Target, a DUF4760 domain-containing protein from Sphingorhabdus lutea (possibly a single domain of it): MAFVTIYSNRKMAKRRGTLDLIMHIESDGDLIAARKEFIKLKKGEFNSAKWGKEDEKDSEEANNIRTTLNVNELVAVSIKEGVIDEMVFRRWFNGAYIDDYQTMTGYLNEVRNYKNNPKIFCEFEALAKKWQDDKDWDGKPNWMTRKWKAICNIFAA

Starting nanobody, numbered sequentially rather than by an antibody scheme: QVQLVESGGGLVQPGGSLRLSCAASGFFILFYETYWVRQAPGKGPEWLSHMSAISGSTKYTDSVKGRFTISRDNAKNTLYLQMNSLKPDDTAVYYCVAKRFRYSYKPYWGQGTQVTVSS

In silico complex, binder last:
């Protein structure tokens, strides 16, 4: 019975942590606004490397990219530390998460270069590559994933 | 709106103890980098302790290591600083500071609470 109790406690802690992270993202107007502007920026002619250069570091565009990718980094670390449920987030965010990485490689390279720091957004990158390389992902939602999609409607575009 | 409200400061004799609290509202303290910072009269700010977002890993400056303990209660959304073996040199205004996770630079500061260590 001790092992069942420990497993149940971990599962409940992840549910609570997952809900808290969703509420963190959904209740922060700055994060929401940054994501909206990030999506708009990607629709036109788009060169992510431009916005990673030092002379653009204080631009509105660079700030919105950094704010958006910080959320992705927070998710990756929260999964790594066992605070949130990876499968729940992946079922809703797999495509967007991978796309954010693929479209932002130029930005990542430029920021890492001028800051001389290869670790910037490294947890986001590692998780995105993990999901990208998993060719067997079927993507089918379950009842739990449907609840998260309803809560996180800003990613359901 | 993000708010940080410190409490628990006061007058204490050398060798005594105090526990400072920092009640956070408008955000979940679990997802922020959090710090205790003090400023004594005529001195610059001293960053005493840090608690990492998520993991809760802690770091301390040498002047307080072993005497001060940072902790957090995520259910109460509150950061704490337990201060033991207080010295006159610990007299300062103590601030709670929160920063967004990682590559954001906008800090949020509390109003500060006065700690006075005197005979």
């Amino acid at each position: 019975m001790a092992f069942v109790t420990i497993y149940s406690n971990r599962k409940m802690a992840k549910r609570r942590g997952t809900l808290d992270l969703i509420m963190h993202i959904e209740s922060d107007g700055d994060l929401i606004a940054a994501r909206k502007e990030f999506i708009k920026l990607k629709k036109g002619e788009f060169n992510s490397a431009k916005w990673g250069k030092e002379d653009e570091k204080d631009s509105e565009e660079a700030n919105n990219i950094r704010t958006t990718l910080n959320v992705n980094e927070l998710v990756a670390v929260s999964i790594k530390e066992g605070v949130i449920d990876e499968m729940v987030f992946r079922r809703w965010f797999n495509g967007a998460y991978i796309d954010d990485y693929q479209t932002m490689t130029g930005y990542l390279n430029e920021v890492r270069n001028y800051k001389n720091n290869p670790k910037i957004f490294c947890e986001f990158e590692a998780l995105a590559k993990k999901w990208q390389d998993d060719k067997d992902w079927d993507g089918k939602p379950n009842w739990m994933t449907r609840k998260w999609k309803a809560i996180c409607n800003i990613f359901a575009a | 709106q993000v708010q940080l409200v410190e409490s628990g400061g006061g007058l204490v004799q050398p060798g005594g103890s105090l526990r400072l609290s920092c009640a956070a509202s408008g955000f979940f303290i679990l997802f922020y980098e959090t710090y205790w910072v003090r400023q004594a009269p005529g001195k610059g700010p001293e960053w005493l302790s840090h608690m990492s977002a998520i993991s809760g890993s802690t770091k301390y400056t040498d002047s307080v290591k072993g005497r001060f303990t940072i902790s957090r209660d995520n259910a109460k959304n509150t950061l704490y600083l337990q201060m033991n073996s207080l010295k006159p040199d610990d007299t300062a205004v103590y601030y709670c500071v929160a920063k967004r996770f990682r590559y954001s630079y906008k800090p949020y500061w509390g109003q500060g609470t006065q700690v006075t260590v005197s005979s």

The site is largely helical. The nanobody's CDR1 lies against target D20, L21 and H24, CDR2 against the stretch from L74 to V83, and CDR3 against D28, D30, R66, N70, E73 and the loop holding I120 and F121. All structures, and all verdicts on whether binding rises, falls or holds, are computed rather than measured. Each mutant is compared with the baseline, the best design up to that point.

## Mutant 1: F28P/S52A

Binder F28 in CDR1 rests on target D20, M23 and H24, while S52 in CDR2 has no stable partner. The pair is predicted to be beneficial and becomes the baseline. P28 keeps only H24. Binder F31 shifts from target D20 and H24 toward V83 and I84, and binder L30 also reaches V83. Proline may shape the loop for this hydrophobic contact, though neither swap is tested alone.

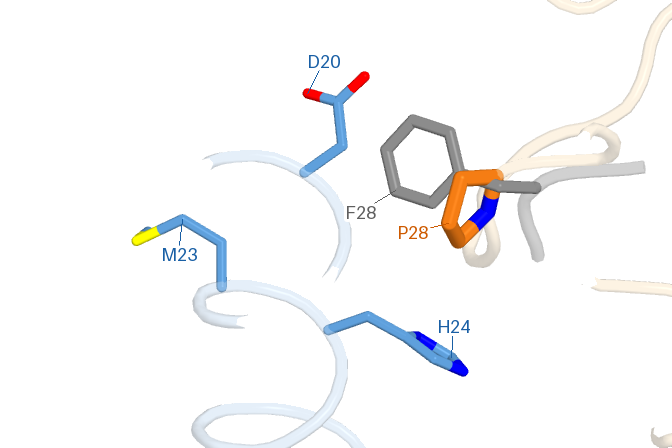
F28P beside target D20, M23 and H24, with the old side chain gray, the new one orange and target residues blue. Here and below, any dashes link polar atoms that lie close in one sampled model; the text follows the consensus of the predictions, so the two can differ.

## Mutant 2: F27D/R102K/Y103H

Binder F27 grazes target H24. In CDR3, R102 forms a salt bridge with target E73, and Y103 contacts R66, N70, I120 and F121. The combination is predicted to be strongly deleterious. D27 hydrogen-bonds to H24 and K102 preserves the salt bridge, but H103 only brushes R66 and N70. The smaller ring probably cannot replace tyrosine's packing, although CDR1 contacts also rearrange.

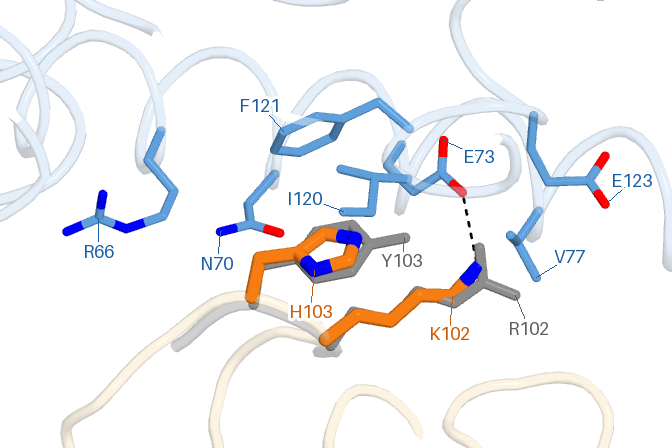
Y103H and R102K near target R66, N70, E73 and F121.

## Mutant 3: F31Y/F101Q/R102Y

Binder F31 sits against target G17, L21, L74, V83 and I84, F101 covers E73, L74 and V77, and R102 pairs with E73. A strongly deleterious effect is predicted, and the complex cannot be modelled reliably. Adding polarity to both phenylalanine sites while removing a charge pair could explain this.

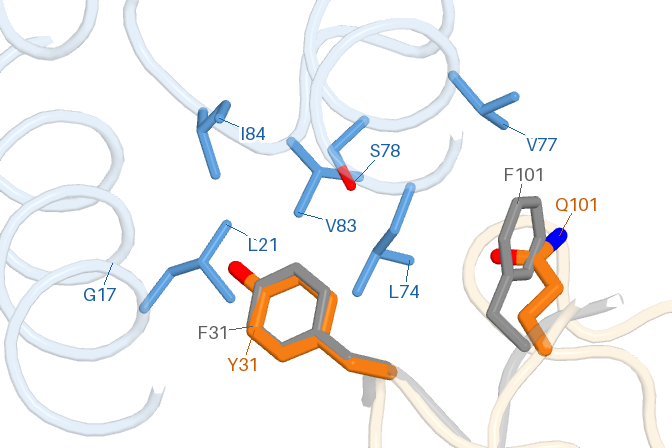
F31Y and F101Q near target L21, L74, V77 and V83.

## Mutant 4: T34M/I54V/S104H

Binder I54 in CDR2 touches target L74, V77, S78, E81 and V83. T34 has no lasting contact, and S104 skims N70. These swaps are predicted to be beneficial and are carried forward. V54 retains every partner except L74, and neither M34 nor H104 engages the target steadily. The contacts do not explain the gain.

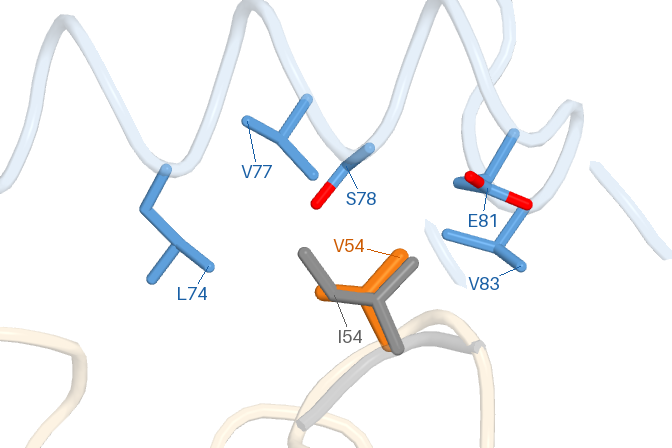
I54V against target L74, V77, S78, E81 and V83.

## Mutant 5: S55A/R102N

Binder S55 lies at the edge of target E81, and R102 bridges to E73. This mutant is predicted to be deleterious. A55 settles against E81 and N102 hydrogen-bonds to N70, but the salt bridge disappears and binder Y103 stops packing against R66. A neutral hydrogen bond seems a poor substitute for the charge pair.

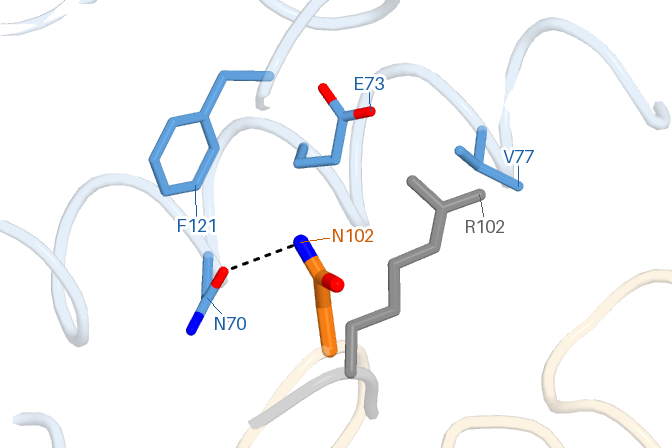
R102N near target N70 and E73.

## Mutant 6: V54Y/R100N/Y103K

Binder V54 touches target V77, S78, E81 and V83, and R100 forms salt bridges with D28 and D30. In this baseline, Y103 rests on R66 and N70 and hydrogen-bonds to N63. The swaps are predicted to be strongly deleterious, leaving no dependable binding geometry. Crowding at 54, lost charge at 100 and a lysine near target R66 are all plausible causes.

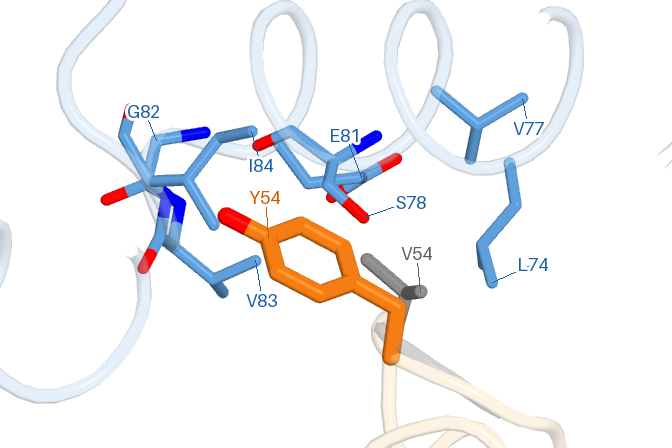
V54Y, laid onto the earlier design's pose, near target V77, S78, E81 and V83.

## Mutant 7: Y32F/P107Y

Binder Y32 packs against and hydrogen-bonds to target H24, whereas P107 has no regular partner. The prediction is beneficial, and this mutant becomes the baseline. F32 still meets H24 without the hydroxyl, and Y107 makes no steady contact. Binder K106 gains a salt bridge with target D30, R100 packs against that same aspartate, and the Y103 backbone hydrogen-bonds to R66. The benefit may therefore be indirect, through a better-seated CDR3.

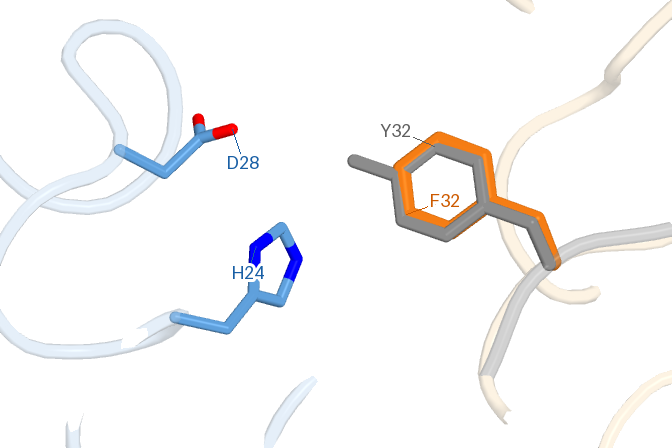
Y32F beside target H24 and D28.

## Mutant 8: L30P/F31Y

Binder L30 leans on target V83, and F31 contacts D20, L21, L74, V83 and I84. Together the swaps are predicted to be deleterious. Y31 keeps the hydrophobic partners and hydrogen-bonds to the G17 backbone, but P30 loses V83 and the binder's K106 bridge to target D30 breaks. The new hydrogen bond may not repay the cost of placing a hydroxyl in nonpolar surroundings, and proline may also strain the loop.

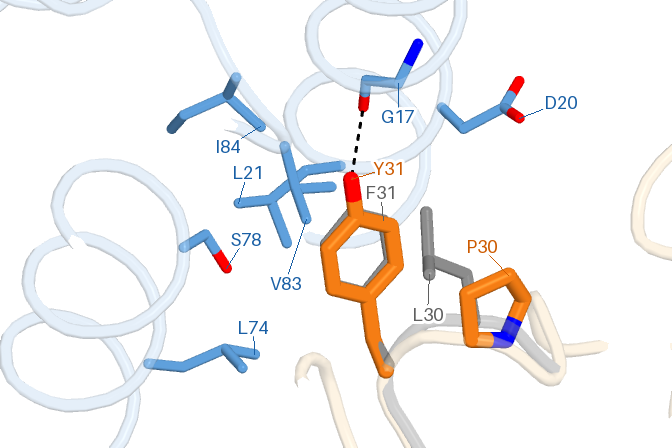
F31Y and L30P near target G17, L21, L74 and V83.

## Mutant 9: F31M/R102W

Binder F31 occupies the hydrophobic patch around target L21 and L74, and R102 pairs with E73. The result is predicted to be strongly deleterious, with no trustworthy model of the complex. Methionine lacks the flat ring and tryptophan the positive charge, so either could be responsible.

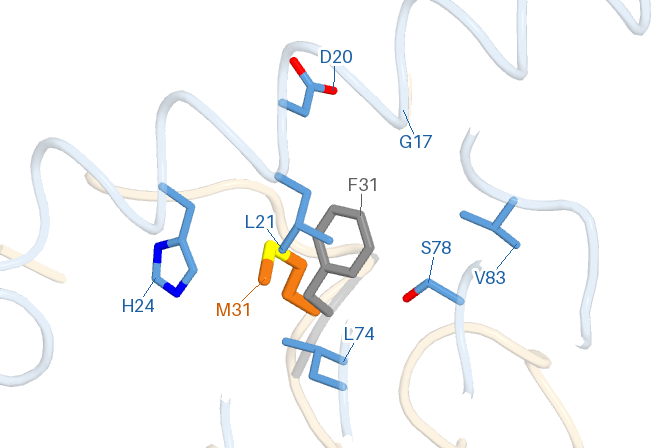
F31M, laid onto the earlier design's pose, near target L21, L74 and V83.

## Mutant 10: L30V/S55N

Binder L30 touches target V83, and S55 makes glancing contact with E81. The pair is predicted to be neutral, so the baseline stands. V30 loses V83, N55 lies against E81, and binder Y103 gains a hydrogen bond to the F121 backbone. Both positions appear peripheral, though small gains and losses could be cancelling.

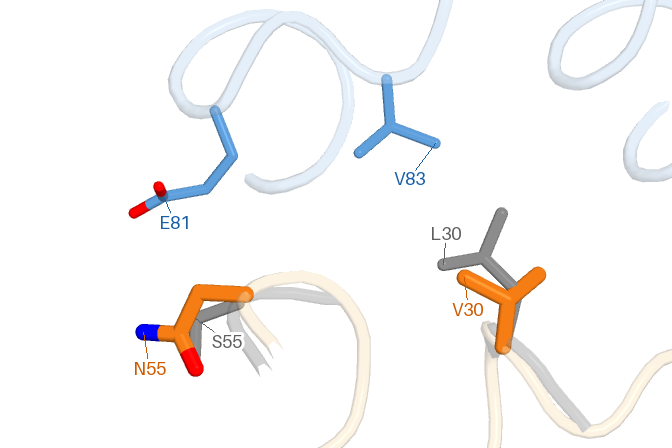
L30V and S55N beside target E81 and V83.

## Mutant 11: F31I/F101Y

Binder F31 and F101 both contact target L74, and F101 also lies on E73 and V77, with its backbone hydrogen-bonded to N70. Swapping both is predicted to be strongly deleterious, and the binder's placement becomes uncertain. A branched side chain and an added hydroxyl may fit this shared nonpolar surface poorly.

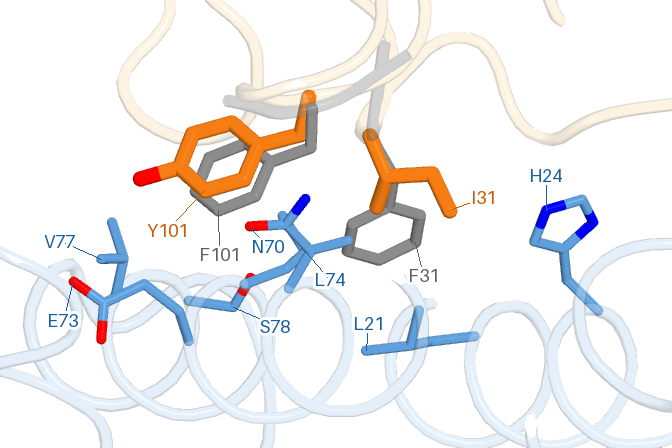
F31I and F101Y near target L21, E73, L74 and V77.

## Mutant 12: L30I/V54T/Y108I

Binder L30 meets target V83, V54 spans V77, S78, E81 and V83, and Y108 brushes D30. The predicted effect is strongly deleterious. I30 keeps V83, but T54 holds only S78, I108 has no stable partner, and binder K106 loses its salt bridge. Threonine resembles valine in shape, so its polarity may be what loosens CDR2, with the weakened hold on target D30 adding to the cost.

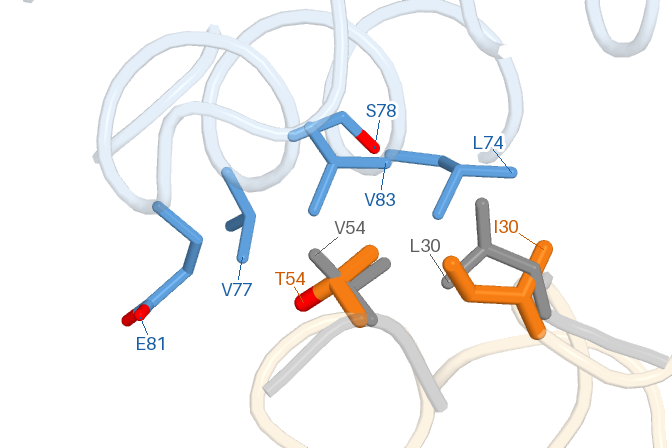
V54T and L30I near target V77, S78, E81 and V83.

## Mutant 13: R100H/Y103F

Binder R100 bridges to target D28 and D30. Y103 packs against R66, N70, I120 and F121, and its backbone hydrogen-bonds to the first two. This pair is predicted to be strongly deleterious. H100 only skims H24 and D28, F103 moves to target L31 and N70, and the binder's F101 backbone loses its bond to N70. Histidine, shorter and mostly uncharged, probably cannot anchor the loop, and tyrosine's hydroxyl may help orient the ring at 103.

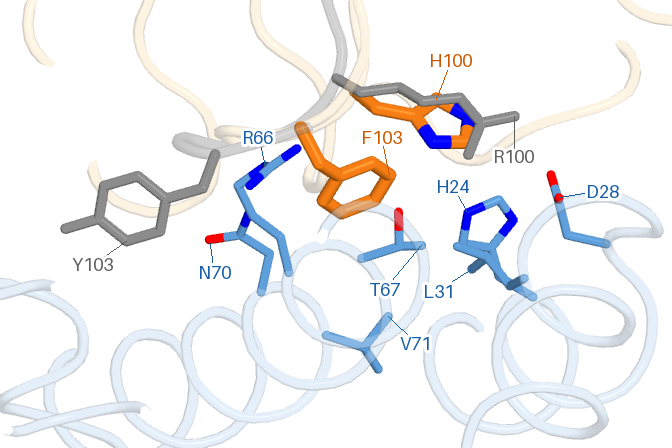
Y103F and R100H near target H24, D28, L31, R66 and N70.

## Mutant 14: F101L/R102L

Binder F101 covers target E73, L74 and V77, and R102 supplies the salt bridge to E73. Two leucines here are predicted to be strongly deleterious. L101 packs only against N70, L102 scarcely reaches N70 or E73, and the binder's Y103 backbone releases R66. Hydrophobicity alone seems insufficient where a broad ring and a positive charge had been.

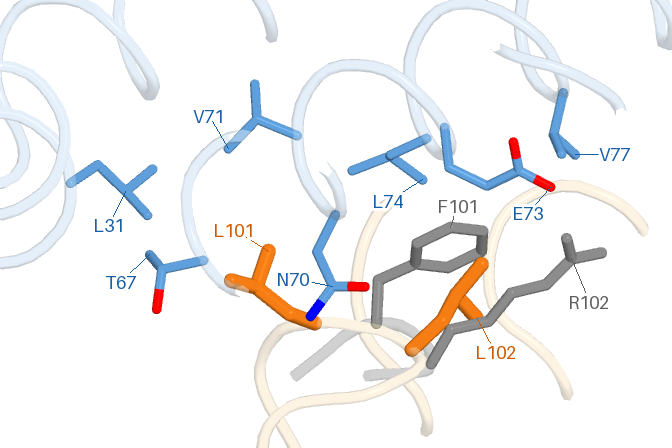
F101L and R102L near target N70, E73, L74 and V77.

## Mutant 15: F31I/F32T

Binder F31 reaches target D20, L21, L74, V83 and I84, and F32 rests on H24. The mutant is predicted to be strongly deleterious. I31 retains just L21 and L74, T32 loses H24, and binder R100 gives up its bridge to target D30. The smaller side chains probably leave the CDR1 interface underfilled.

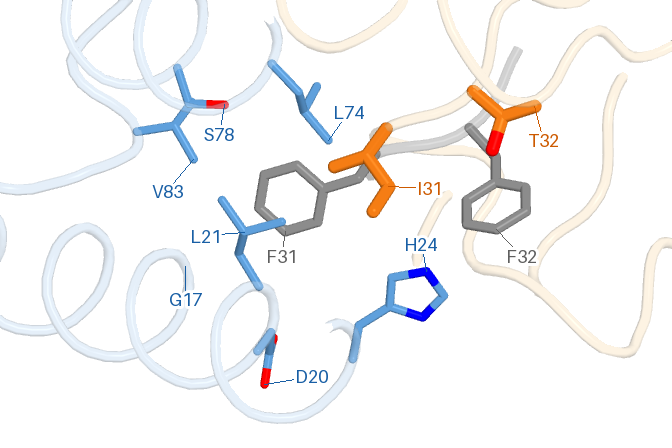
F31I and F32T near target L21, H24, L74 and V83.

## Mutant 16: P28N/H104S

Binder P28 sits on target H24, and H104 lightly touches D30, L31, T67 and N70 in this baseline. A deleterious effect is predicted. N28 only grazes D20 and H24, S104 skims N70, and binder F31 loses V83 and I84. This is consistent with proline positioning CDR1, although the swap at 104 may contribute.

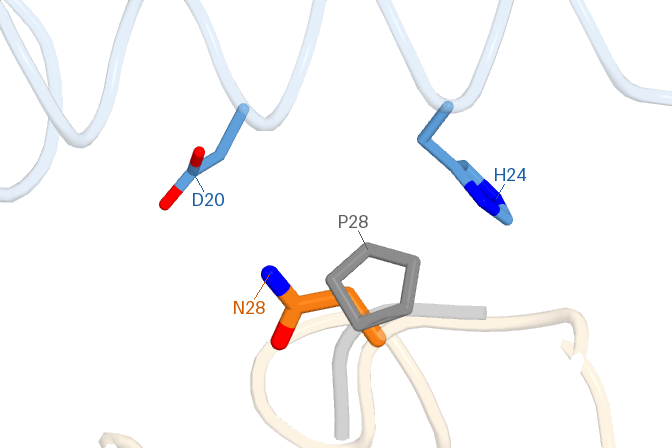
P28N beside target D20 and H24.

## The final design

The best design is mutant 7, which carries F28P/Y32F/T34M/S52A/I54V/S104H/P107Y. It is predicted to bind far better than the start, with a confidently modelled interface.

Final sequence: QVQLVESGGGLVQPGGSLRLSCAASGFPILFFEMYWVRQAPGKGPEWLSHMAAVSGSTKYTDSVKGRFTISRDNAKNTLYLQMNSLKPDDTAVYYCVAKRFRYHYKYYWGQGTQVTVSS

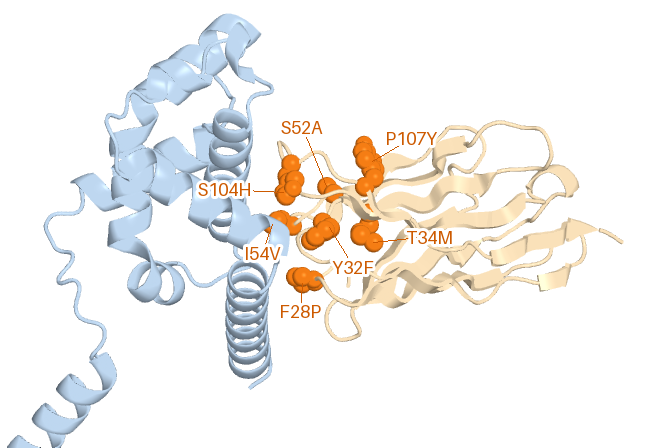
The whole final complex, with the target pale blue, the binder pale orange and side chains that differ from the start as orange spheres.

## What the target wants

Because every mutant combines swaps, preferences at single positions are inferences. The predictions favor phenylalanines at binder 31 and 101, covering the nonpolar surface formed by target L21, L74, V77, V83 and I84, with a compact hydrophobic residue such as valine at 54. Against target H24, they favor proline at 28 and an aromatic ring at 32.

In CDR3 they favor positive side chains facing target acids: R100 with D28 and D30, R102 with E73, and K106 with D30. Tyrosine is preferred at 103, where it reaches target R66, N70, I120 and F121, and backbone hydrogen bonds to R66 and N70 help seat the loop.

Binder positions 30 and 55 appear more tolerant. The predictions argue against neutralizing the arginines, shrinking the interface rings, adding hydroxyls at 31 or 101, and putting a polar or bulky residue at 54.